Designing a nanobody against an actinomycete anti-sigma factor

The target is an anti-sigma factor from Actinomycetes: MGDPQATNGDLVELSVPASSAYLAVLRTTSAGLGARLGLTLDDIEDLRIAVDEACAMLLPIAQANAHLNCRFQLHDDALEVIVSVAAARTELPARDSFAWTVLSALAGEVYSSIDNGRVTITLRKNRG

The starting nanobody, numbered sequentially along its chain: EVQLVESGGGLVQAGGSLRLSCVASGITLSGRRLAWYRQPPGNERDWVATIAARVTSYADSVKGRFTVSRDNAKNTLYLQMNSLEPEDTATYYCWDRRDQIWGQGTLVTVSS

Here is the predicted structure of the unmutated complex.
């Protein structure tokens, strides 16, 4: 393989309907971008599970006909996945819940924010 | 055809142990959030344990006695049940959150 491109600012964005029917698209894209970054198969599987959990938290709070917006920010040594939705309700599970525990264990760095009715979960998977 | 099939249930005396298996066909269990539930006779289904990747969680009533695990190579979810009590008598079900698939159940009877 040739040298990786030096830029670590590449961004891939997706918008899919906020529906379980489209989560496979986000999982597949996560895997493809993880592979491009050189993540191991185990790290890619962790990332796919973490993305699935993050989306599962957002779907129940989504507004009718909302889209999940997903930004994949490539860094030299990490893939950052930023999933957001326009929310009808902004309450997420408690930070000590199973869902958050899974995200932290698999992604390592997990953040959430609420801004003007938009709920965002950010995952960062470092290349091991 | 997508199926989850539980096995390993039976009659056991209090203090005993059983290991339940849930074998999947038509789907791959790897990467999924999976759970065990149980339904005591005449009661609602109660959550028992959940696993996603290497993270697990348990109902208070079974902590320290039950262990959930999976073997991705065998496409199988397990529940190891130790120090069984008569109150553990129930039909046990495995469940896949992603596609909301239930198994058919396996009966565990714990006699005093």
């Amino acid at each position: 393989m040739g040298d990786p491109q030096a830029t670590n600012g590449d961004l891939v964005e997706l918008s899919v309907p906020a529906s379980s029917a489209y989560l496979a698209v986000l999982r597949t894209t996560s895997a493809g971008l993880g592979a491009r970054l050189g993540l191991t198969l185990d790290d890619i599987e962790d990332l796919r599970i973490a993305v699935d959990e993050a989306c599962a938290m957002l779907l129940p709070i989504a507004q009718a006909n909302a889209h999940l917006n997903c930004r994949f920010q490539l860094h030299d040594d990490a893939l950052e996945v930023i999933v957001s939705v326009a929310a009808a309700r902004t309450e997420l599970p408690a930070r000590d819940s199973f869902a958050w525990t899974v995200l932290s264990a698999l992604a390592g760095e997990v953040y959430s924010s609420i801004d003007n009715g938009r709920v965002t979960i950010t995952l960062r998977k470092n290349r091991g | 055809e997508v199926q989850l099939v539980e096995s390993g249930g039976g009659l056991v005396q209090a203090g005993g142990s059983l290991r339940l298996s849930c074998v999947a066909s038509g789907i791959t269990l790897s990467g999924r959030r999976l759970a065990w539930y149980r339904q005591p006779p005449g009661n609602e289904r109660d959550w028992v344990a959940t696993i996603a990747a290497r993270v697990t969680s348990y109902a208070d009533s079974v902590k320290g006695r039950f262990t959930v695990s999976r073997d991705n190579a065998k496409n199988t979810l397990y529940l190891q049940m130790n120090s069984l009590e008569p109150e553990d008598t129930a039909t046990y079900y495995c469940w896949d959150r992603r596609d909301q698939i239930w198994g058919q159940g396996t009966l565990v009877t714990v006699s005093s």

All structures and binding effects here are computed estimates, and confirming them would take experiments.

What does S57R do in the binder's CDR2, where Ser57 rests against the target's Phe98? The design outperforms the start in silico and becomes the baseline. Arg57 keeps the Phe98 contact and adds hydrogen bonds to the target's Thr101 and the backbone of Asp96, in a loop. Its length probably brings polar partners within reach that serine misses.

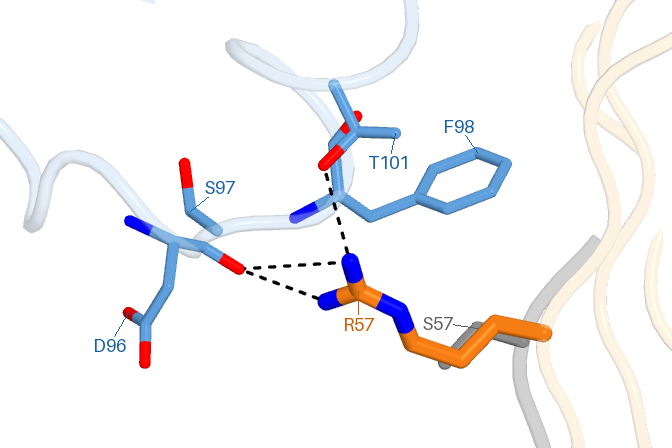
S57R near the target's Asp96, Phe98 and Thr101, with the old side chain gray, the new one orange and target residues blue. Dashes in these pictures mark polar contacts in a single prediction; a bond that most other predictions lack is treated as absent in the text.

How does R97E fare in CDR3, where the binder's Arg97 forms a salt bridge with the target's Glu53? Predicted binding is sharply reduced. Glu97 puts one negative charge beside another, so repulsion likely replaces attraction. The binder's Ser30 also loses a hydrogen bond to the target's Glu45.

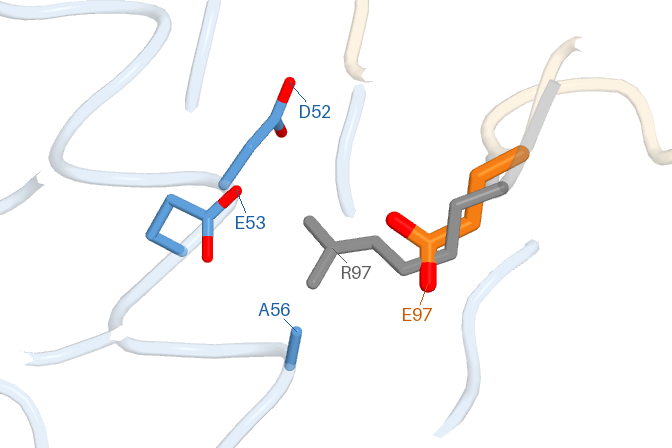
R97E beside the target's Asp52, Glu53 and Ala56.

Next door, the binder's Arg98 pairs with the target's Asp52 while lying against the like-charged Arg27, so what follows from R98I? This design underperforms the baseline in silico. Isoleucine still touches Arg27 and removes the charge conflict, but the lost salt bridge seems to outweigh that relief.

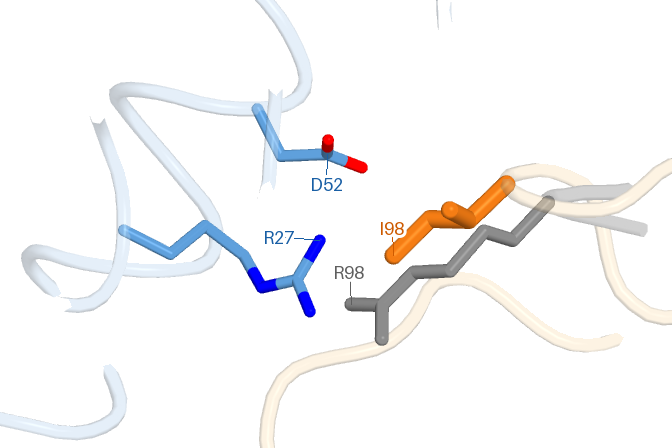
R98I with the target's Arg27 and Asp52.

What happens with A53L, at a CDR2 alanine that sits against the target's Leu106? The edit is predicted to destabilize the complex severely. No reliable binding arrangement emerges, so there are no contacts to interpret, though the space may simply be too tight for leucine.

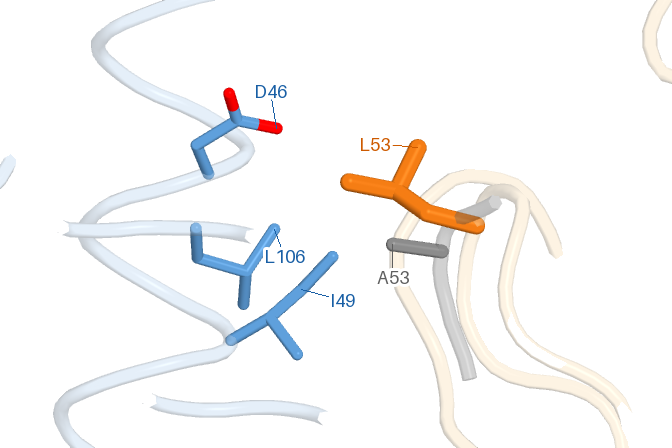
A53L among the target's Asp46, Ile49 and Leu106.

How about R97H, which puts histidine in place of the arginine paired with the target's Glu53? Predicted binding is reduced. His97 only grazes the target's Ala56. Shorter and mostly uncharged at neutral pH, histidine appears to be a poor substitute in this salt bridge.

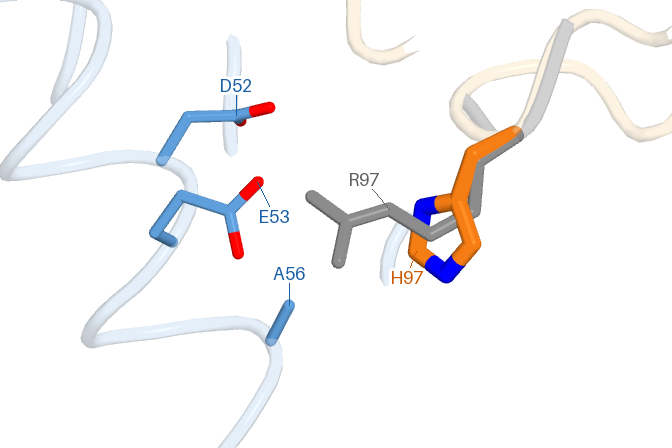
R97H near the target's Asp52, Glu53 and Ala56.

What does R98E make of the spot where the binder's arginine meets the target's Arg27 and Asp52? The baseline outperforms it in silico. Glu98 forms a salt bridge with Arg27, but the Asp52 pairing goes, as does the contact between the binder's Ala52 and the target's Val102. The new bridge apparently does not repay those losses.

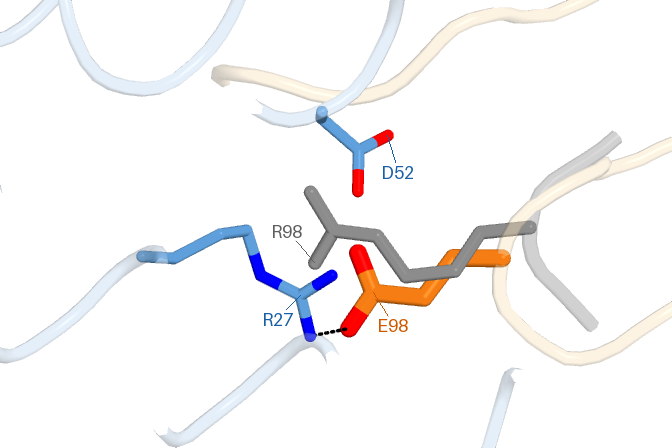
R98E alongside the target's Arg27 and Asp52.

In CDR1, Arg33 bridges to the target's Glu53 and leans on Phe98, so what comes of R33Y? Predicted binding falls steeply, and the binder has no dependable placement. Tyrosine cannot supply the positive charge, and its rigid ring may fit poorly where a flexible chain lay.

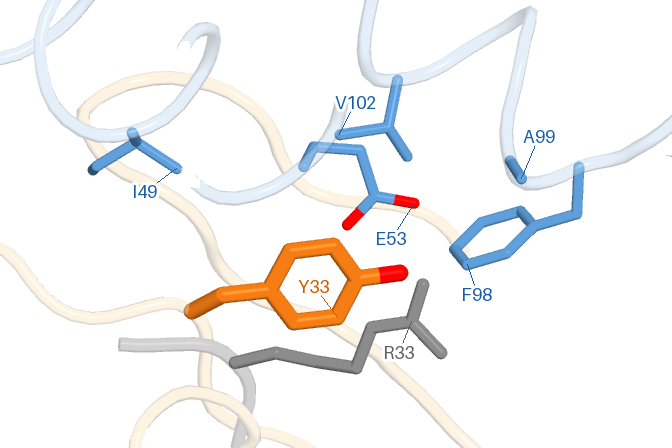
R33Y with the target's Ile49, Glu53, Phe98 and Val102.

What is the effect of I51L+R57N in CDR2, where Ile51 brushes the target's Phe98 and Arg57 engages Asp96, Phe98 and Thr101? The pair underperforms badly in silico. Leu51 makes no lasting target contact, and Asn57 keeps only Phe98. Losing the hydrogen bonds is a plausible cause, but the two edits cannot be separated.

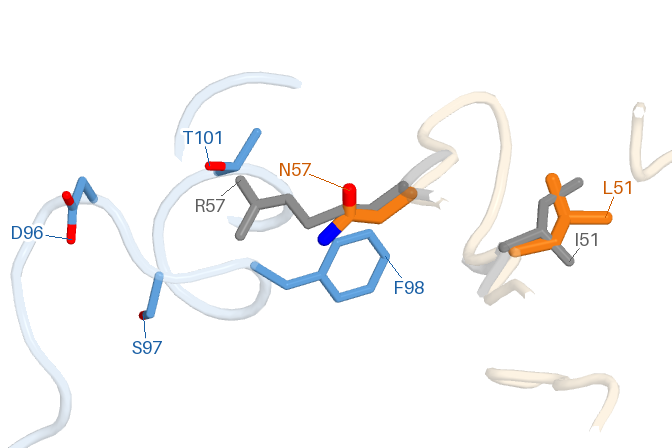
I51L+R57N near the target's Asp96, Phe98 and Thr101.

Where does R33P lead, replacing the arginine that touches the target's Glu53 and Phe98? It is predicted to destabilize the complex greatly. Pro33 sits against the target's Ile49 and Phe98, but the salt bridge is gone and the binder shifts. The target's Leu106 trades the binder's Ala53 for Val55, and other contacts rearrange too. Together with the tyrosine result, this suggests that Arg33 helps set the binder's position.

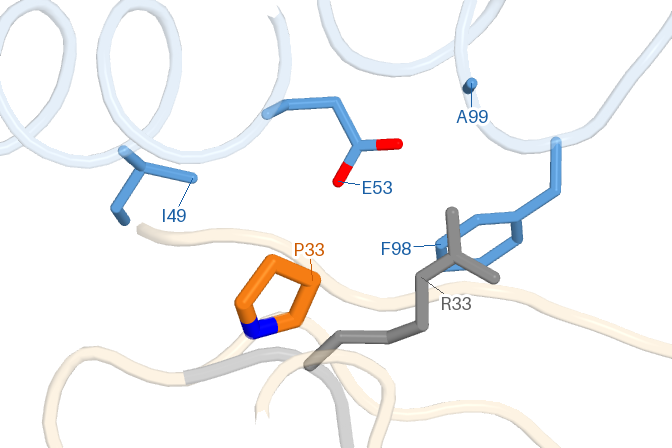
R33P among the target's Ile49, Glu53 and Phe98.

What about R54K, at a CDR2 arginine that forms a salt bridge with the target's Asp46 and a hydrogen bond to the backbone of Ala105? Predicted binding is much reduced. Lys54 only skims those residues and Leu106. Charge alone seems insufficient, probably because arginine's broad guanidinium group can serve two partners more readily than lysine's single amine.

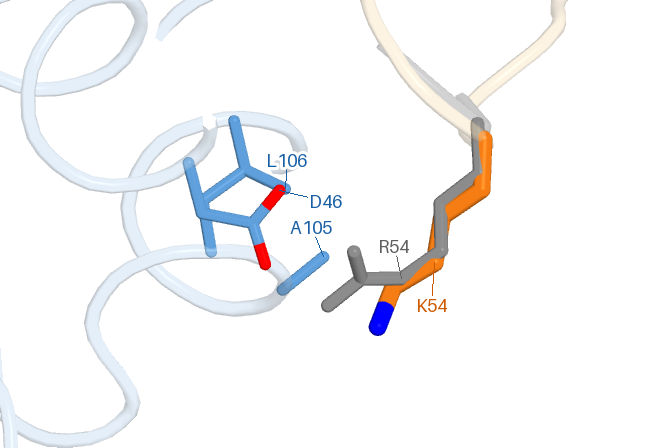
R54K beside the target's Asp46, Ala105 and Leu106.

How does R57G+R97E perform, altering one arginine that meets the target's Asp96, Phe98 and Thr101 and another that pairs with Glu53? It heavily underperforms in silico and yields no trustworthy arrangement. R97E was very costly alone, so the share due to glycine is unclear.

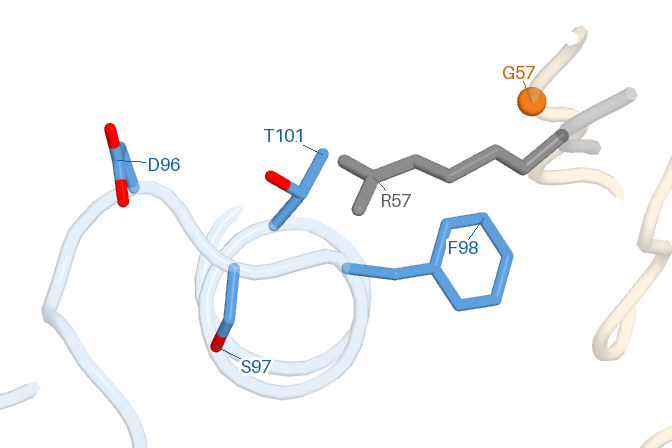
R57G with the target's Asp96, Phe98 and Thr101.

What does G31L bring to CDR1, where glycine makes only faint contact with the target's Glu45 and Ile49? Predicted binding is improved, and the new baseline carries S57R+G31L. Leu31 lies against Glu45, likely adding surface contact where glycine had no side chain to offer.

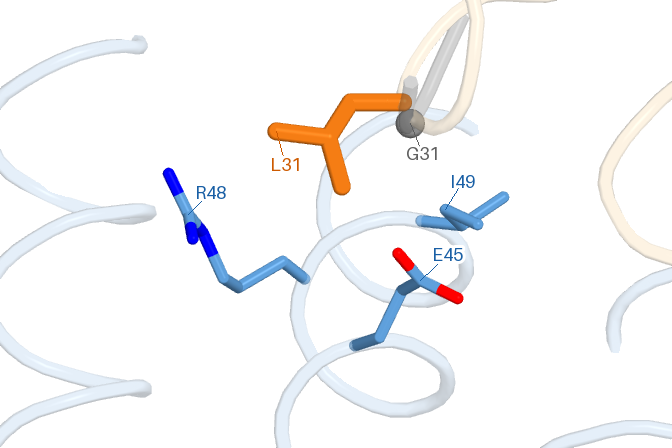
G31L near the target's Glu45, Arg48 and Ile49.

What results from A53I+R97S, changing the alanine on the target's Leu106 and the arginine paired with Glu53? The combination is predicted to destabilize the complex strongly, and the binder's placement is uncertain. Crowding at binder position 53 and the missing charge at 97 would both fit earlier results, but neither is isolated here.

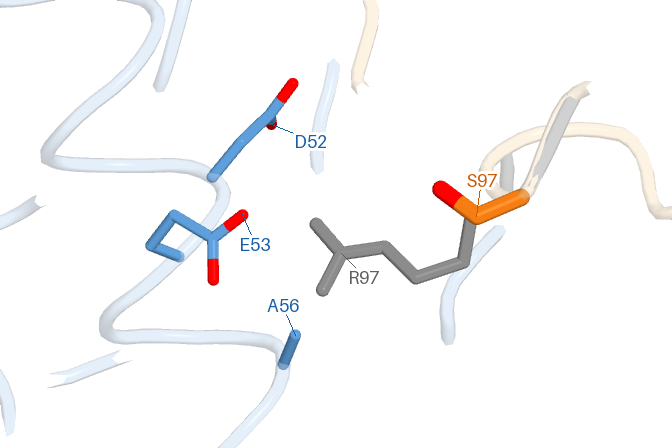
R97S, overlaid on the baseline's pose, with the target's Asp52, Glu53 and Ala56.

How does S30R+R57G compare, given that Ser30 in CDR1 hydrogen-bonds to the target's Glu45 and Arg57 holds Asp96, Phe98 and Thr101? It underperforms the baseline in silico. Arg30 gains a salt bridge with Glu45, while Gly57 loses both hydrogen bonds and scarcely reaches Phe98. The loss may exceed the gain, though S30R is not tested alone.

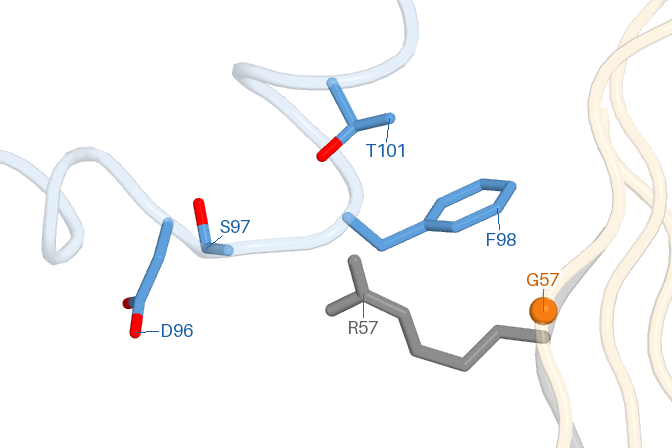
R57G beside the target's Asp96, Phe98 and Thr101.

What does L31Y+R98Q do, replacing the leucine on the target's Glu45 and the arginine at Arg27 and Asp52? Predicted binding is reduced. Tyr31 meets the target's Arg27, Arg48 and Ile49, while Gln98 has only glancing contact with Arg27 and Asp52. The drop resembles earlier replacements of Arg98, leaving tyrosine's own effect unknown.

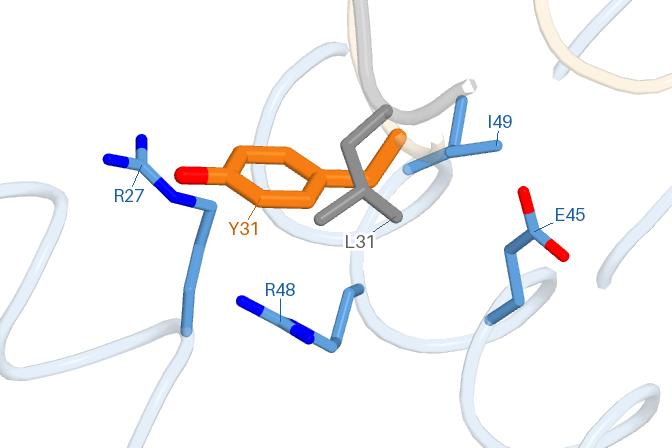
L31Y among the target's Arg27, Glu45, Arg48 and Ile49.

And L31G+R98K, again changing the binder's contacts with the target's Glu45, Arg27 and Asp52? In silico it underperforms by a wide margin. Gly31 just grazes the target's Ile49, and the binder's Ser30 loses its bond to Glu45. Lys98 stays near the like-charged Arg27 without bridging to Asp52. Both edits give up contacts, so both may contribute.

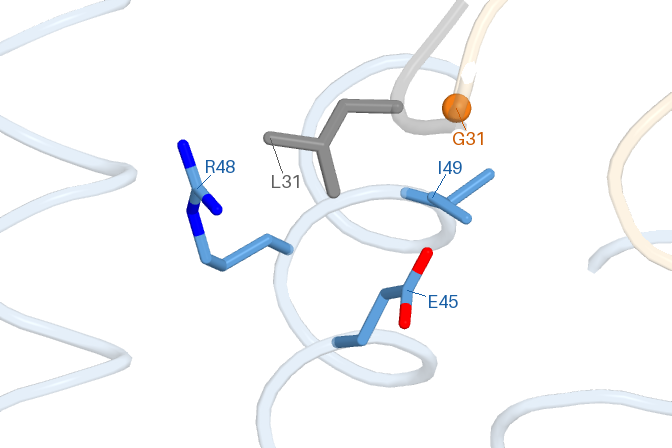
L31G with the target's Glu45, Arg48 and Ile49.

What comes of L31G+A52L, where Leu31 touches the target's Glu45 and Ala52 in CDR2 rests on Phe98 and Val102? The pair is predicted to stabilize the complex and becomes the baseline. Leu52 keeps both contacts and adds the target's Ile49, probably filling a hydrophobic gap. Gly31 hardly touches the target, and the binder's Ser30 and Arg98 lose their bonds to Glu45 and Asp52. Because this design differs from the earlier S57R baseline only by A52L, and outperforms even that baseline's successor in silico, Leu52 earns the credit.

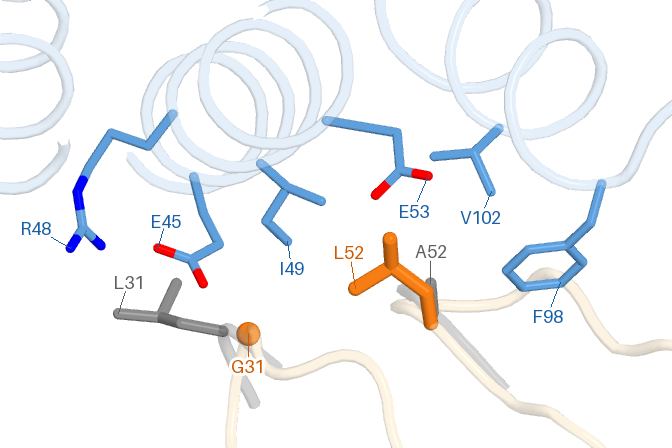
L31G+A52L near the target's Glu45, Ile49, Phe98 and Val102.

How does S30T+V55Y fare, with Ser30 now just brushing the target's Glu45 and Val55 in CDR2 lying on Phe98, Thr101 and Val102? Predicted binding is greatly reduced. Thr30 has no persistent contact, and Tyr55 touches Phe98, Val102 and Ala105. The binder's Arg98 regains its bridge to Asp52, but Arg54 and Arg57 lose their hydrogen bonds. The bulky ring may displace these neighbors, although the edits are not tested separately.

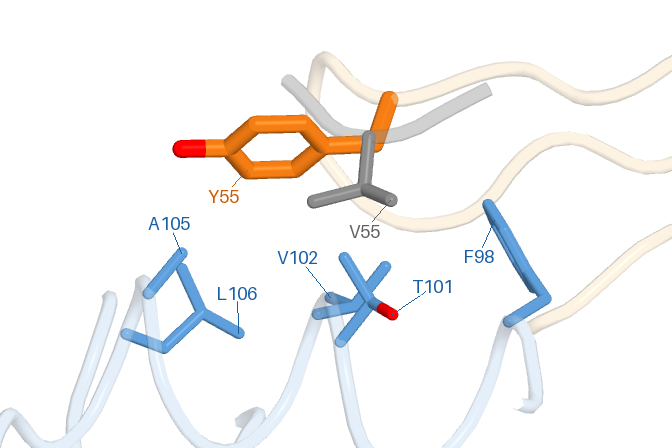
V55Y among the target's Phe98, Thr101, Val102 and Ala105.

The best design overall carries A52L+S57R, has a confidently predicted interface and far outperforms the start in silico: EVQLVESGGGLVQAGGSLRLSCVASGITLSGRRLAWYRQPPGNERDWVATILARVTRYADSVKGRFTVSRDNAKNTLYLQMNSLEPEDTATYYCWDRRDQIWGQGTLVTVSS

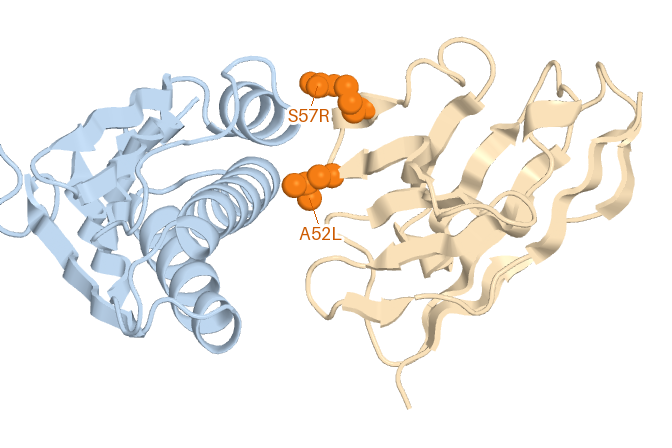
The final complex, with the target pale blue, the binder pale orange and side chains that differ from the start as orange spheres.

The predictions favor a binder that covers the target's helical hydrophobic patch of Ile49, Phe98, Val102 and Leu106 with closely fitted side chains. Thr50 and Val55 lie on this patch, position 52 benefits from leucine, and position 53 appears to need something as small as alanine. Leucine at 31 helps in one background but is dispensable.

Around the patch, the predictions favor binder arginines: 33 and 97 for the target's Glu53, 54 for Asp46 and the Ala105 backbone, and 57 for Thr101 and the Asp96 backbone. Arginine also fares best at 98, though its bridge to Asp52 is absent from the final model. They disfavor acidic residues facing Glu53, lysine as a stand-in at 54, and bulk at 53 or possibly 55.